The target is a STAS domain-containing protein from Nitrobacteraceae.

Target sequence: MVTTSSALNQTPDRLPQLLDIVQAKDLCDSLIFLIAQGPVRLDASDVERMSTPSAQVMLAAGRAADAAGIDFKIVDASEVFRNGLQDLGLRAEFTKWMV

Starting nanobody, numbered sequentially along the chain: QVQLVESGGGLVQAGDSLRLSCAASGRTHILFVSAWFRQAPGKEREFVAAIVGIGDSTYYADSVRGRFTISKDNAKNTVNLRMNSLKSEDTAIYYCAADSSARGSPLDNPSRYEYWGQGTQVTVSS

This is the structural model for those sequences.
Amino acid sequence: MVTTSSALNQTPDRLPQLLDIVQAKDLCDSLIFLIAQGPVRLDASDVERMSTPSAQVMLAAGRAADAAGIDFKIVDASEVFRNGLQDLGLRAEFTKWMV
Amino acid sequence: QVQLVESGGGLVQAGDSLRLSCAASGRTHILFVSAWFRQAPGKEREFVAAIVGIGDSTYYADSVRGRFTISKDNAKNTVNLRMNSLKSEDTAIYYCAADSSARGSPLDNPSRYEYWGQGTQVTVSS
Repeated sequence: MVTTSSALNQTPDRLPQLLDIVQAKDLCDSLIFLIAQGPVRLDASDVERMSTPSAQVMLAAGRAADAAGIDFKIVDASEVFRNGLQDLGLRAEFTKWMV
Repeated sequence: QVQLVESGGGLVQAGDSLRLSCAASGRTHILFVSAWFRQAPGKEREFVAAIVGIGDSTYYADSVRGRFTISKDNAKNTVNLRMNSLKSEDTAIYYCAADSSARGSPLDNPSRYEYWGQGTQVTVSS
């Protein structure tokens, strides 16, 4: 069991500004790890670029969390994040995860 | 392959602060998790702190919670451990460790980590 004991880490995990194609693998790895730890809260307020592969990774992660019974939330989504989902036709599917 | 080199250890008094740094070189883009462990004479290597993934999620052993802070500087390829309110019980060799996989043994298990530094001695006198 991982020992976690930091009040300093009670904020949501913050997504980086750039979720380009080159970040998609690192994003996927991070989400795999986070889902394994339990409930996931992602702060999307800083997102300034999002590629189609990164959006697909986010979709797959949300579906995997749902299937595992793990709470999955995206908070404070930036305009870029929201518009990116809209442009890809994914806004409705993400609604259940967005706060 | 990745090379890790710790620095910043030394002799300090109880109550003092100290900052350790772990410089990573080589194929550092593959690293997913970085961690600090410590080992006192006659004891097993003990988890101290880890920093994980693209979002820099942080994890701490109970014995250091609220006193130590792990952070990452991607521009310098360093992982830092700021240690405040040091106690004699913190005396140990501190090791930097890293791993490339999102999956594996728990963060506090040394066997999870494929890369290790040589260690830096921290001695806290009363």

All structures and binding effects described here are computed predictions, and none has been measured.

What does D108T do in the binder's CDR3 loop? D108 rests against V2, near the target's N-terminus. The variant is predicted to bind more weakly, so aspartate stays. No reliable complex emerges with threonine, and the contact with V2 does not explain why losing a negative charge should matter.

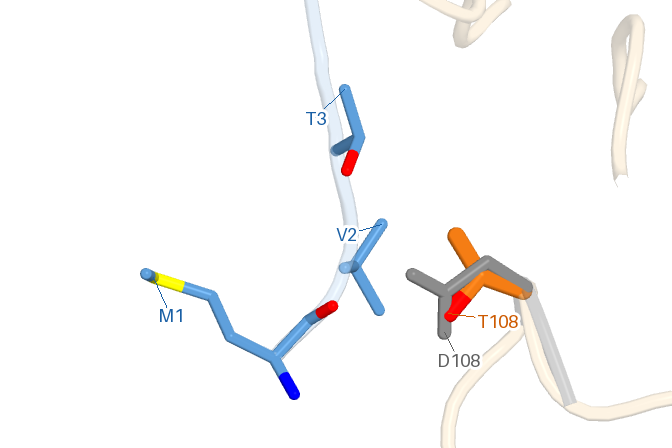
D108T laid onto the earlier design's pose near target M1, V2 and T3, with the old side chain gray, the new one orange and target residues blue. Dashes in these pictures mark polar contacts in a single prediction; the text goes by what most predictions agree on, which may be fewer bonds.

How does F32Y fare in CDR1? The binder's F32 lies against D29, S30 and F33 on a target helix. Predicted binding is much weaker, and the variant's placement is uncertain. Tyrosine adds only a hydroxyl, which suggests that the ring's tip has little room for a polar group.

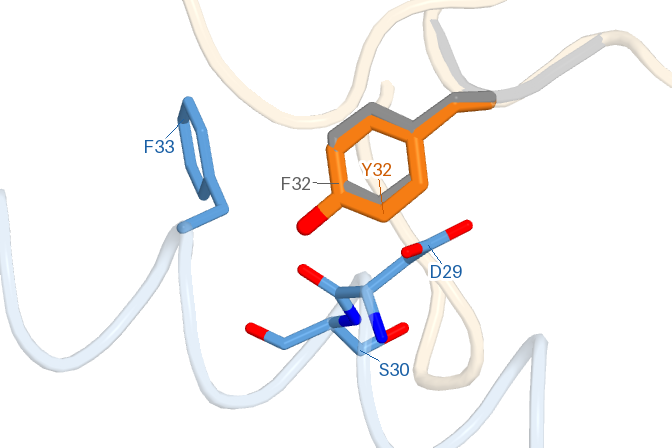
F32Y laid onto the earlier design's pose, beside target D29, S30 and F33.

What happens with Y59Q in CDR2? The binder's Y59 also contacts target F33. This replacement is expected to reduce affinity sharply, and it yields no trustworthy pose. A flexible, polar glutamine is probably a poor substitute for a broad aromatic ring next to phenylalanine.

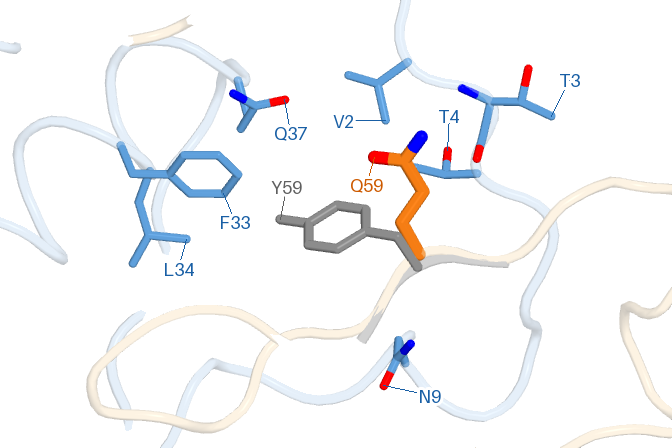
Y59Q laid onto the earlier design's pose, with target residues including N9, F33 and L34.

What is the effect of R103G? In CDR3, R103 leans on target I32. The glycine variant is predicted to bind much more weakly and cannot be placed with confidence. Arginine's hydrocarbon stem can cover a nonpolar residue like isoleucine, whereas glycine removes that cover and may also loosen the loop.

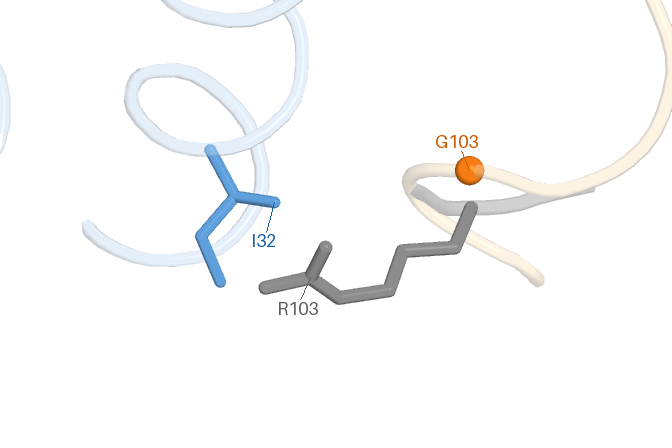
R103G laid onto the earlier design's pose, next to target I32.

How do two arginines, S57R/P106R, affect the design? S57 in CDR2 forms a hydrogen bond with target D13, while P106 in CDR3 only grazes V2. Predicted binding is far weaker, with no dependable complex, so the starting nanobody remains the best design so far. Crowding, added charge or the loss of proline's rigidity could be responsible, and the paired replacements cannot be judged separately.

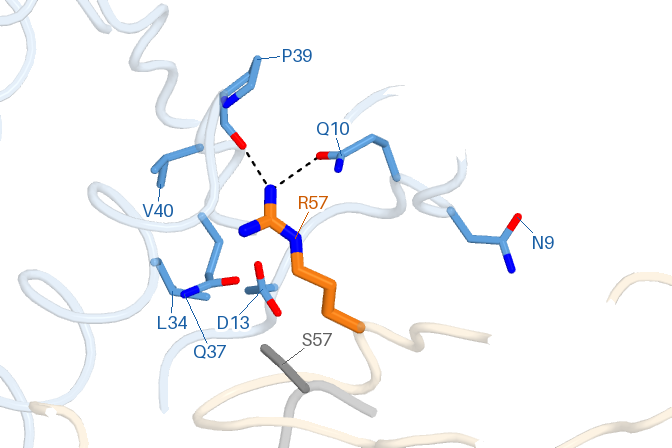
S57R, with nearby target residues including N9, Q10, D13 and L34.

What comes of D56E/A102P? D56 in CDR2 has no consistent contact with the target, and A102 in CDR3 touches D29. This pair is predicted to bind more tightly, and both replacements are carried forward. The pose shifts, and P102 reaches target I32 as well as D29, while E56 still has no regular partner. Proline may stiffen the loop and add nonpolar surface against the helix, though neither replacement is tested alone.

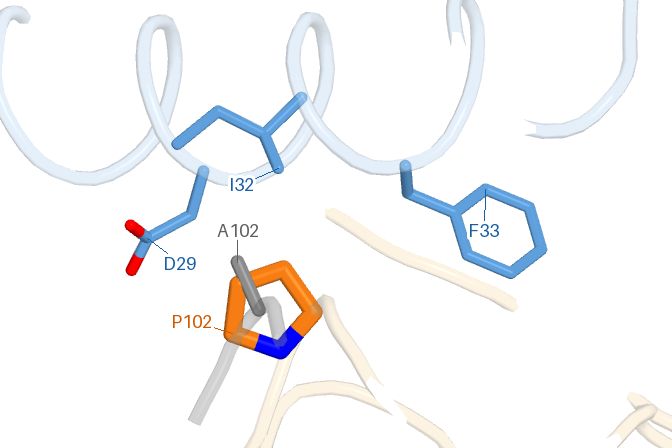
A102P beside target D29, I32 and F33.

Does S57T change anything? The binder's S57 is hydrogen-bonded to target D13. Predicted binding is about the same as for the best design so far, and serine stays. Threonine keeps the bond, and its extra methyl group apparently adds little.

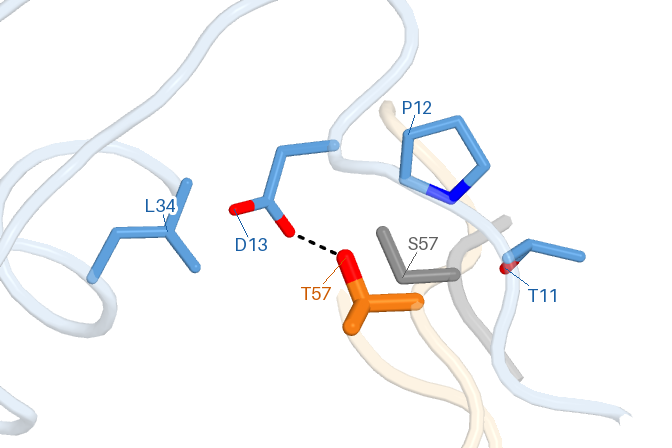
S57T with target T11, P12, D13 and L34.

What about P102R/D108S, both in CDR3? P102 sits against target D29 and I32, and in the current pose D108 just brushes T4 and S5. The combination is expected to reduce affinity greatly and is dropped. No credible pose shows whether arginine could pair with D29. Losing proline's fit may hurt, but the earlier trial at 108 makes the loss of aspartate a suspect too.

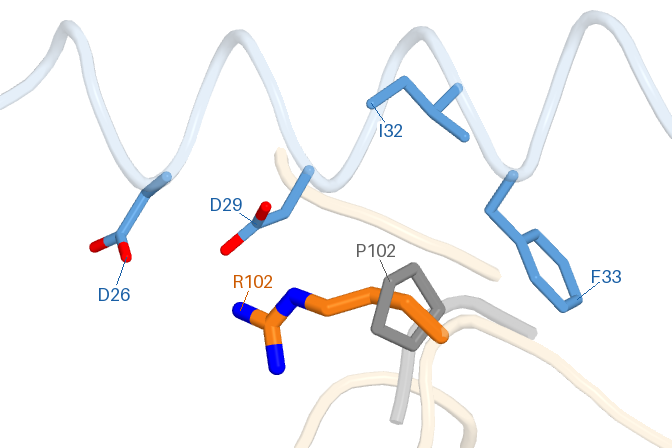
P102R near target D26, D29, I32 and F33.

How does the design respond to V52P? V52, at the start of CDR2, presses against target F33. Predicted binding is much weaker, and the arrangement of the complex is unclear. Although proline is nonpolar too, it restricts the backbone and lacks an amide hydrogen, so it may distort the base of the loop.

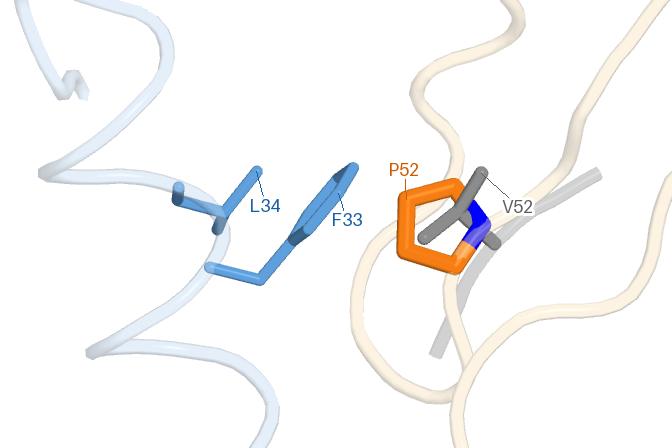
V52P next to target F33 and L34.

What does T58Y bring? T58 in CDR2 makes only glancing contact with target N9 and Q10. The variant is predicted to bind more weakly and is set aside. It has no well-defined pose, and such faint original contacts leave the cause unexplained.

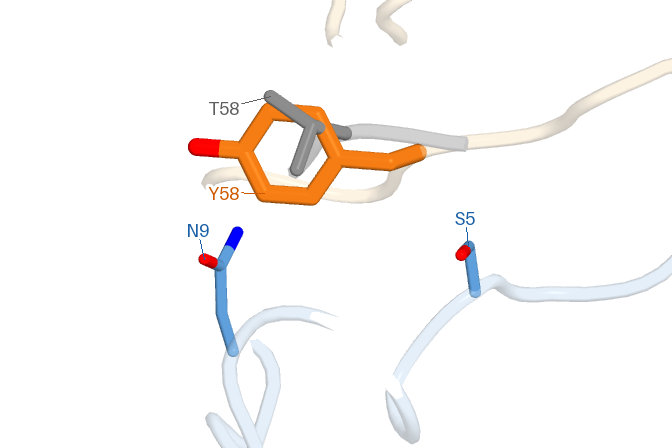
T58Y with target S5 and N9.

Where does Y59H lead? In the best design so far, Y59 touches target L8 as well as F33. A large drop in affinity is expected, again without a reliable complex. Histidine is aromatic but smaller and more polar than tyrosine. Taken with the glutamine trial, this suggests that the position needs a large ring to cover its nonpolar neighbors.

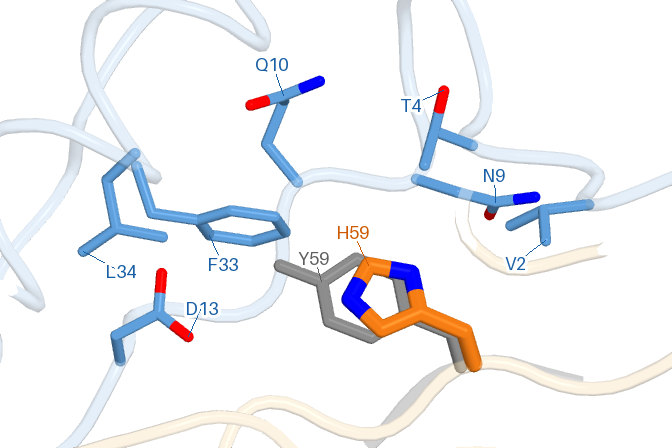
Y59H among target residues including N9, F33 and L34.

What follows from G55L? G55 in CDR2 has no side chain and only skims target R14 and S30. Predicted binding is much stronger, and this becomes the best design so far. L55 lies against D13 and L15 in a target loop, probably filling space that glycine left empty and burying nonpolar surface against L15. The gain comes even though binder I54 loses touch with P16 and Q23, and P102 with I32.

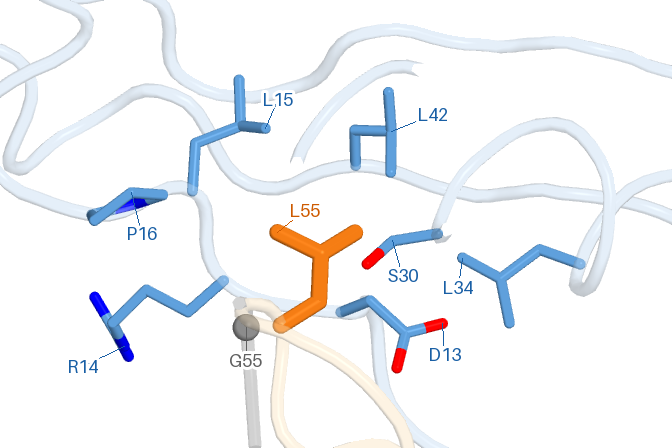
G55L with target residues including D13, R14, L15, S30 and L34.

How does F32Y behave with L55 in place? The binder's F32 still contacts target D29, S30 and F33. Once more the variant is predicted to bind far more weakly, and phenylalanine stays. Y32 makes a hydrogen bond to the backbone of D29 but loses the close packing of the original ring, while L55 picks up S30. The new bond seems a poor exchange for a snug fit against the helix.

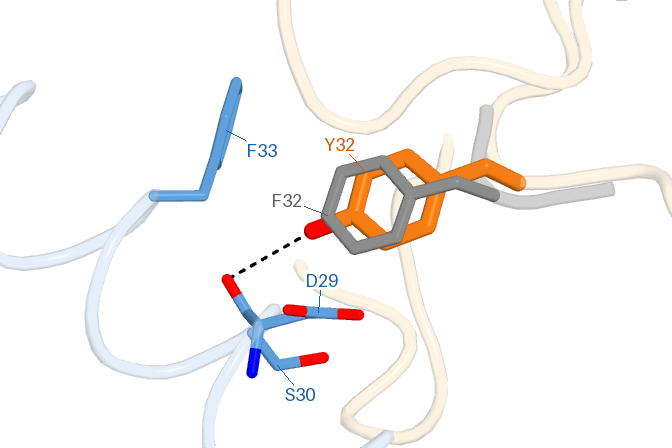
F32Y beside target D29, S30 and F33.

What difference does L107V make? L107 in CDR3 is another binder residue resting on target F33. Predicted binding is essentially unchanged, so leucine is retained. V107 keeps the F33 contact and adds V2, and L55 gains S30. Either branched, nonpolar side chain appears adequate here, and extra contacts need not bring extra predicted affinity.

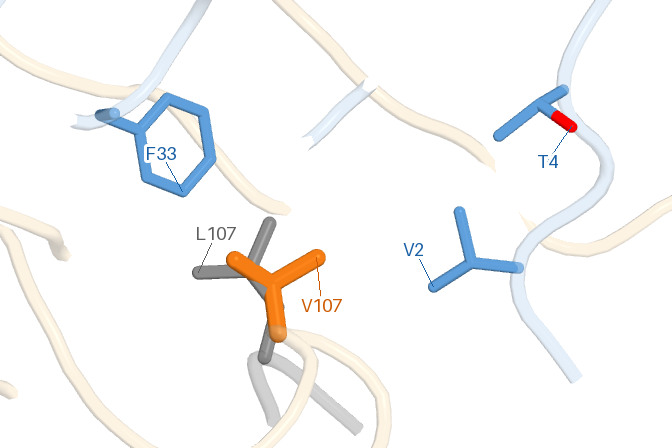
L107V with target V2, T4 and F33.

And what of S57N? Serine here still supplies the binder's hydrogen bond to target D13. The replacement is expected to enhance affinity, and it joins the best design so far. N57 gives up that bond and only lightly touches D13, F33 and L34. Elsewhere, I54 regains Q23 but loses L27, and P102 regains I32. The benefit may come from this resettling of the interface, since asparagine's own contacts do not account for it.

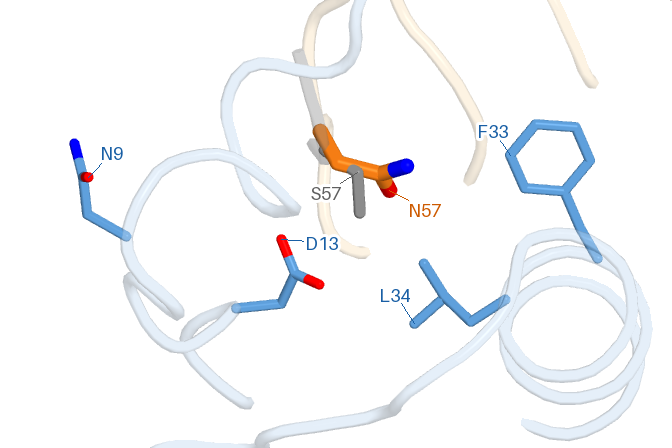
S57N with target N9, D13, F33 and L34.

What happens when G53E is introduced? G53 in CDR2 makes slight contact with target S30, the residue that hydrogen-bonds to the backbone of binder I54. Predicted binding is far weaker, with no convincing pose, and glycine stays. There is probably too little space for a long, charged side chain so close to the helix.

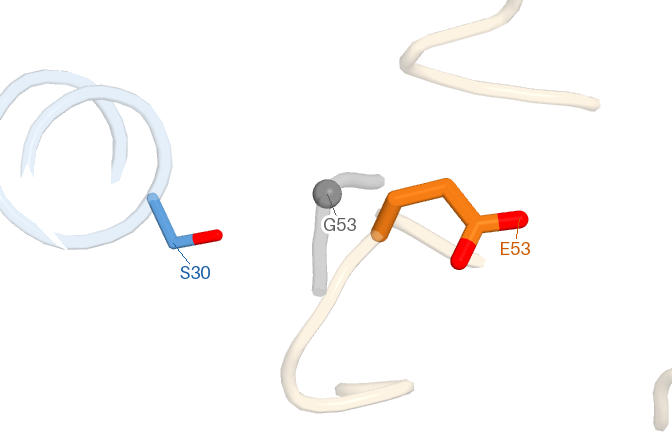
G53E next to target S30.

How does the smaller replacement G53S compare? It changes the same glycine at the edge of target S30. This variant, too, is predicted to bind much more weakly than the best design so far. S53 contacts S30 and hydrogen-bonds to it, L55 also reaches S30, and N57 bonds to D13, but the I54 backbone bond to S30 disappears. Both trials suggest that a side chain at 53 disturbs the loop's close approach to the helix.

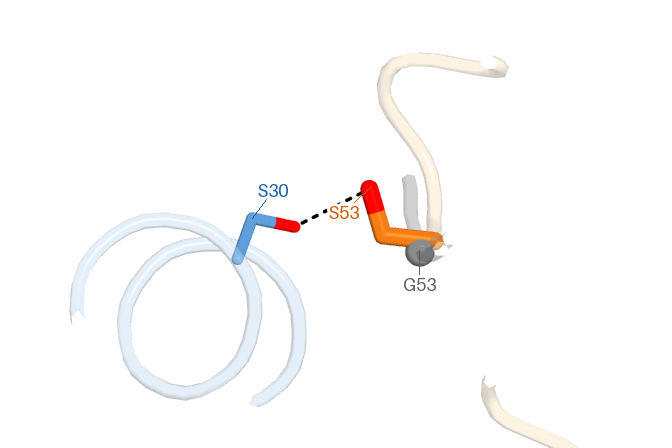
G53S next to target S30.

What does L55P do? The binder's L55 now rests on target L15. Proline is expected to reduce affinity substantially and is not adopted. The complex is too uncertain to read, but the compact ring probably lacks leucine's reach and may bend CDR2 out of shape.

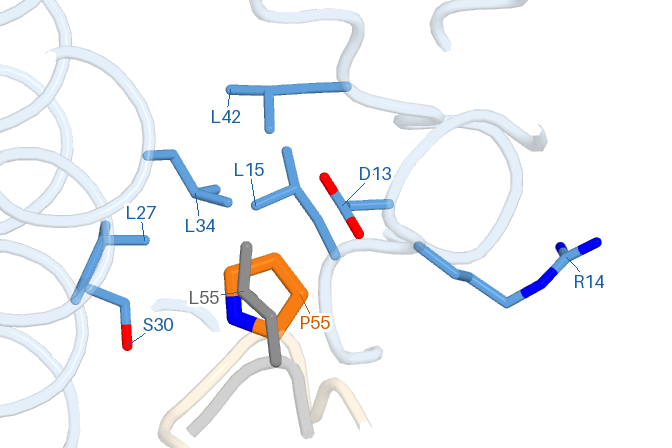
L55P with target residues including D13, R14, L15 and L34.

How does L55S fare? It replaces the same leucine that lies against target L15. Predicted binding is much weaker, and leucine stays. The pose shifts, S55 hydrogen-bonds to the backbone of R14, and N57 bonds to D13, while the packing against L15 is gone. Glycine, proline and serine all fall well short of leucine, which points to a need for nonpolar bulk with enough reach.

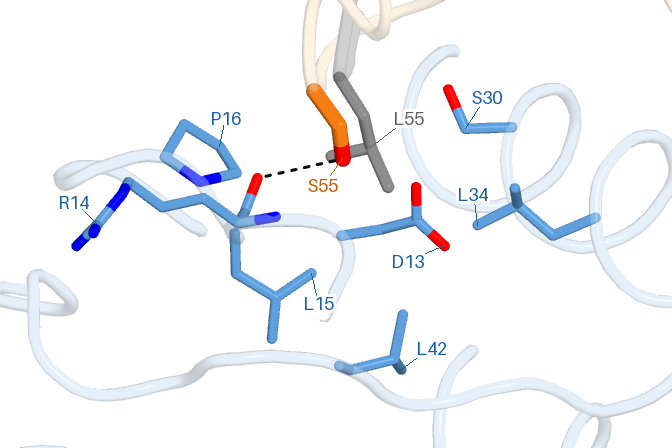
L55S with target residues including D13, R14, L15 and P16.

The best design overall carries G55L/D56E/S57N/A102P. It is predicted to bind much more tightly than the starting nanobody, and its interface is modelled with confidence.

Final sequence: QVQLVESGGGLVQAGDSLRLSCAASGRTHILFVSAWFRQAPGKEREFVAAIVGILENTYYADSVRGRFTISKDNAKNTVNLRMNSLKSEDTAIYYCAADSSPRGSPLDNPSRYEYWGQGTQVTVSS

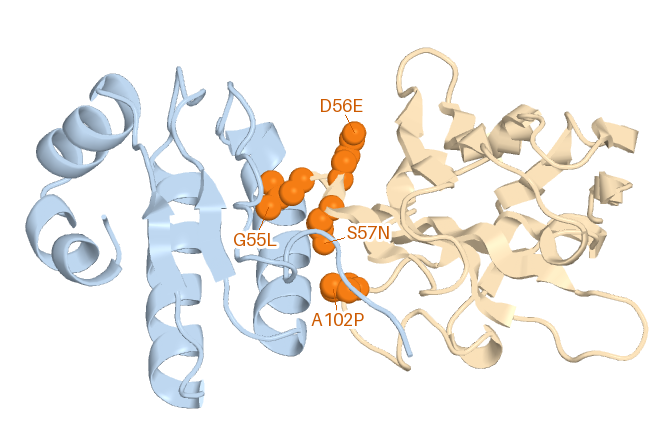
The final complex, with the target pale blue, the binder pale orange and the side chains that differ from the start shown as orange spheres.

The predictions favor a binder that surrounds target F33 with nonpolar and aromatic side chains, supplied by F32, V52, Y59 and L107. Phenylalanine suits 32, where it also covers D29 and S30, and tyrosine suits 59. Valine is preferred to proline at 52, while 107 accepts leucine or valine. Along the same helix, binder P102 meets D29 and I32, although its benefit is seen only together with E56, and the long side chain of R103 also covers I32.

In CDR2, the predictions favor glycine at 53, next to I54, which contacts target P16, Q23 and D26 and bonds through its backbone to S30. Leucine at 55, reaching target L15, gives the largest predicted gain from a single replacement. Asparagine is favored over serine at 57, and T58 and D108 are best kept despite their faint contacts.

The changes to avoid are a hydroxyl on the ring at 32, a side chain at 53, proline at 52 or 55, and smaller, more polar residues at 55 or 59, along with glycine at 103. New hydrogen bonds at 32, 53 and 55 all accompany much weaker predicted binding, so on this surface the predictions favor close nonpolar packing and an undisturbed loop over added polar contacts.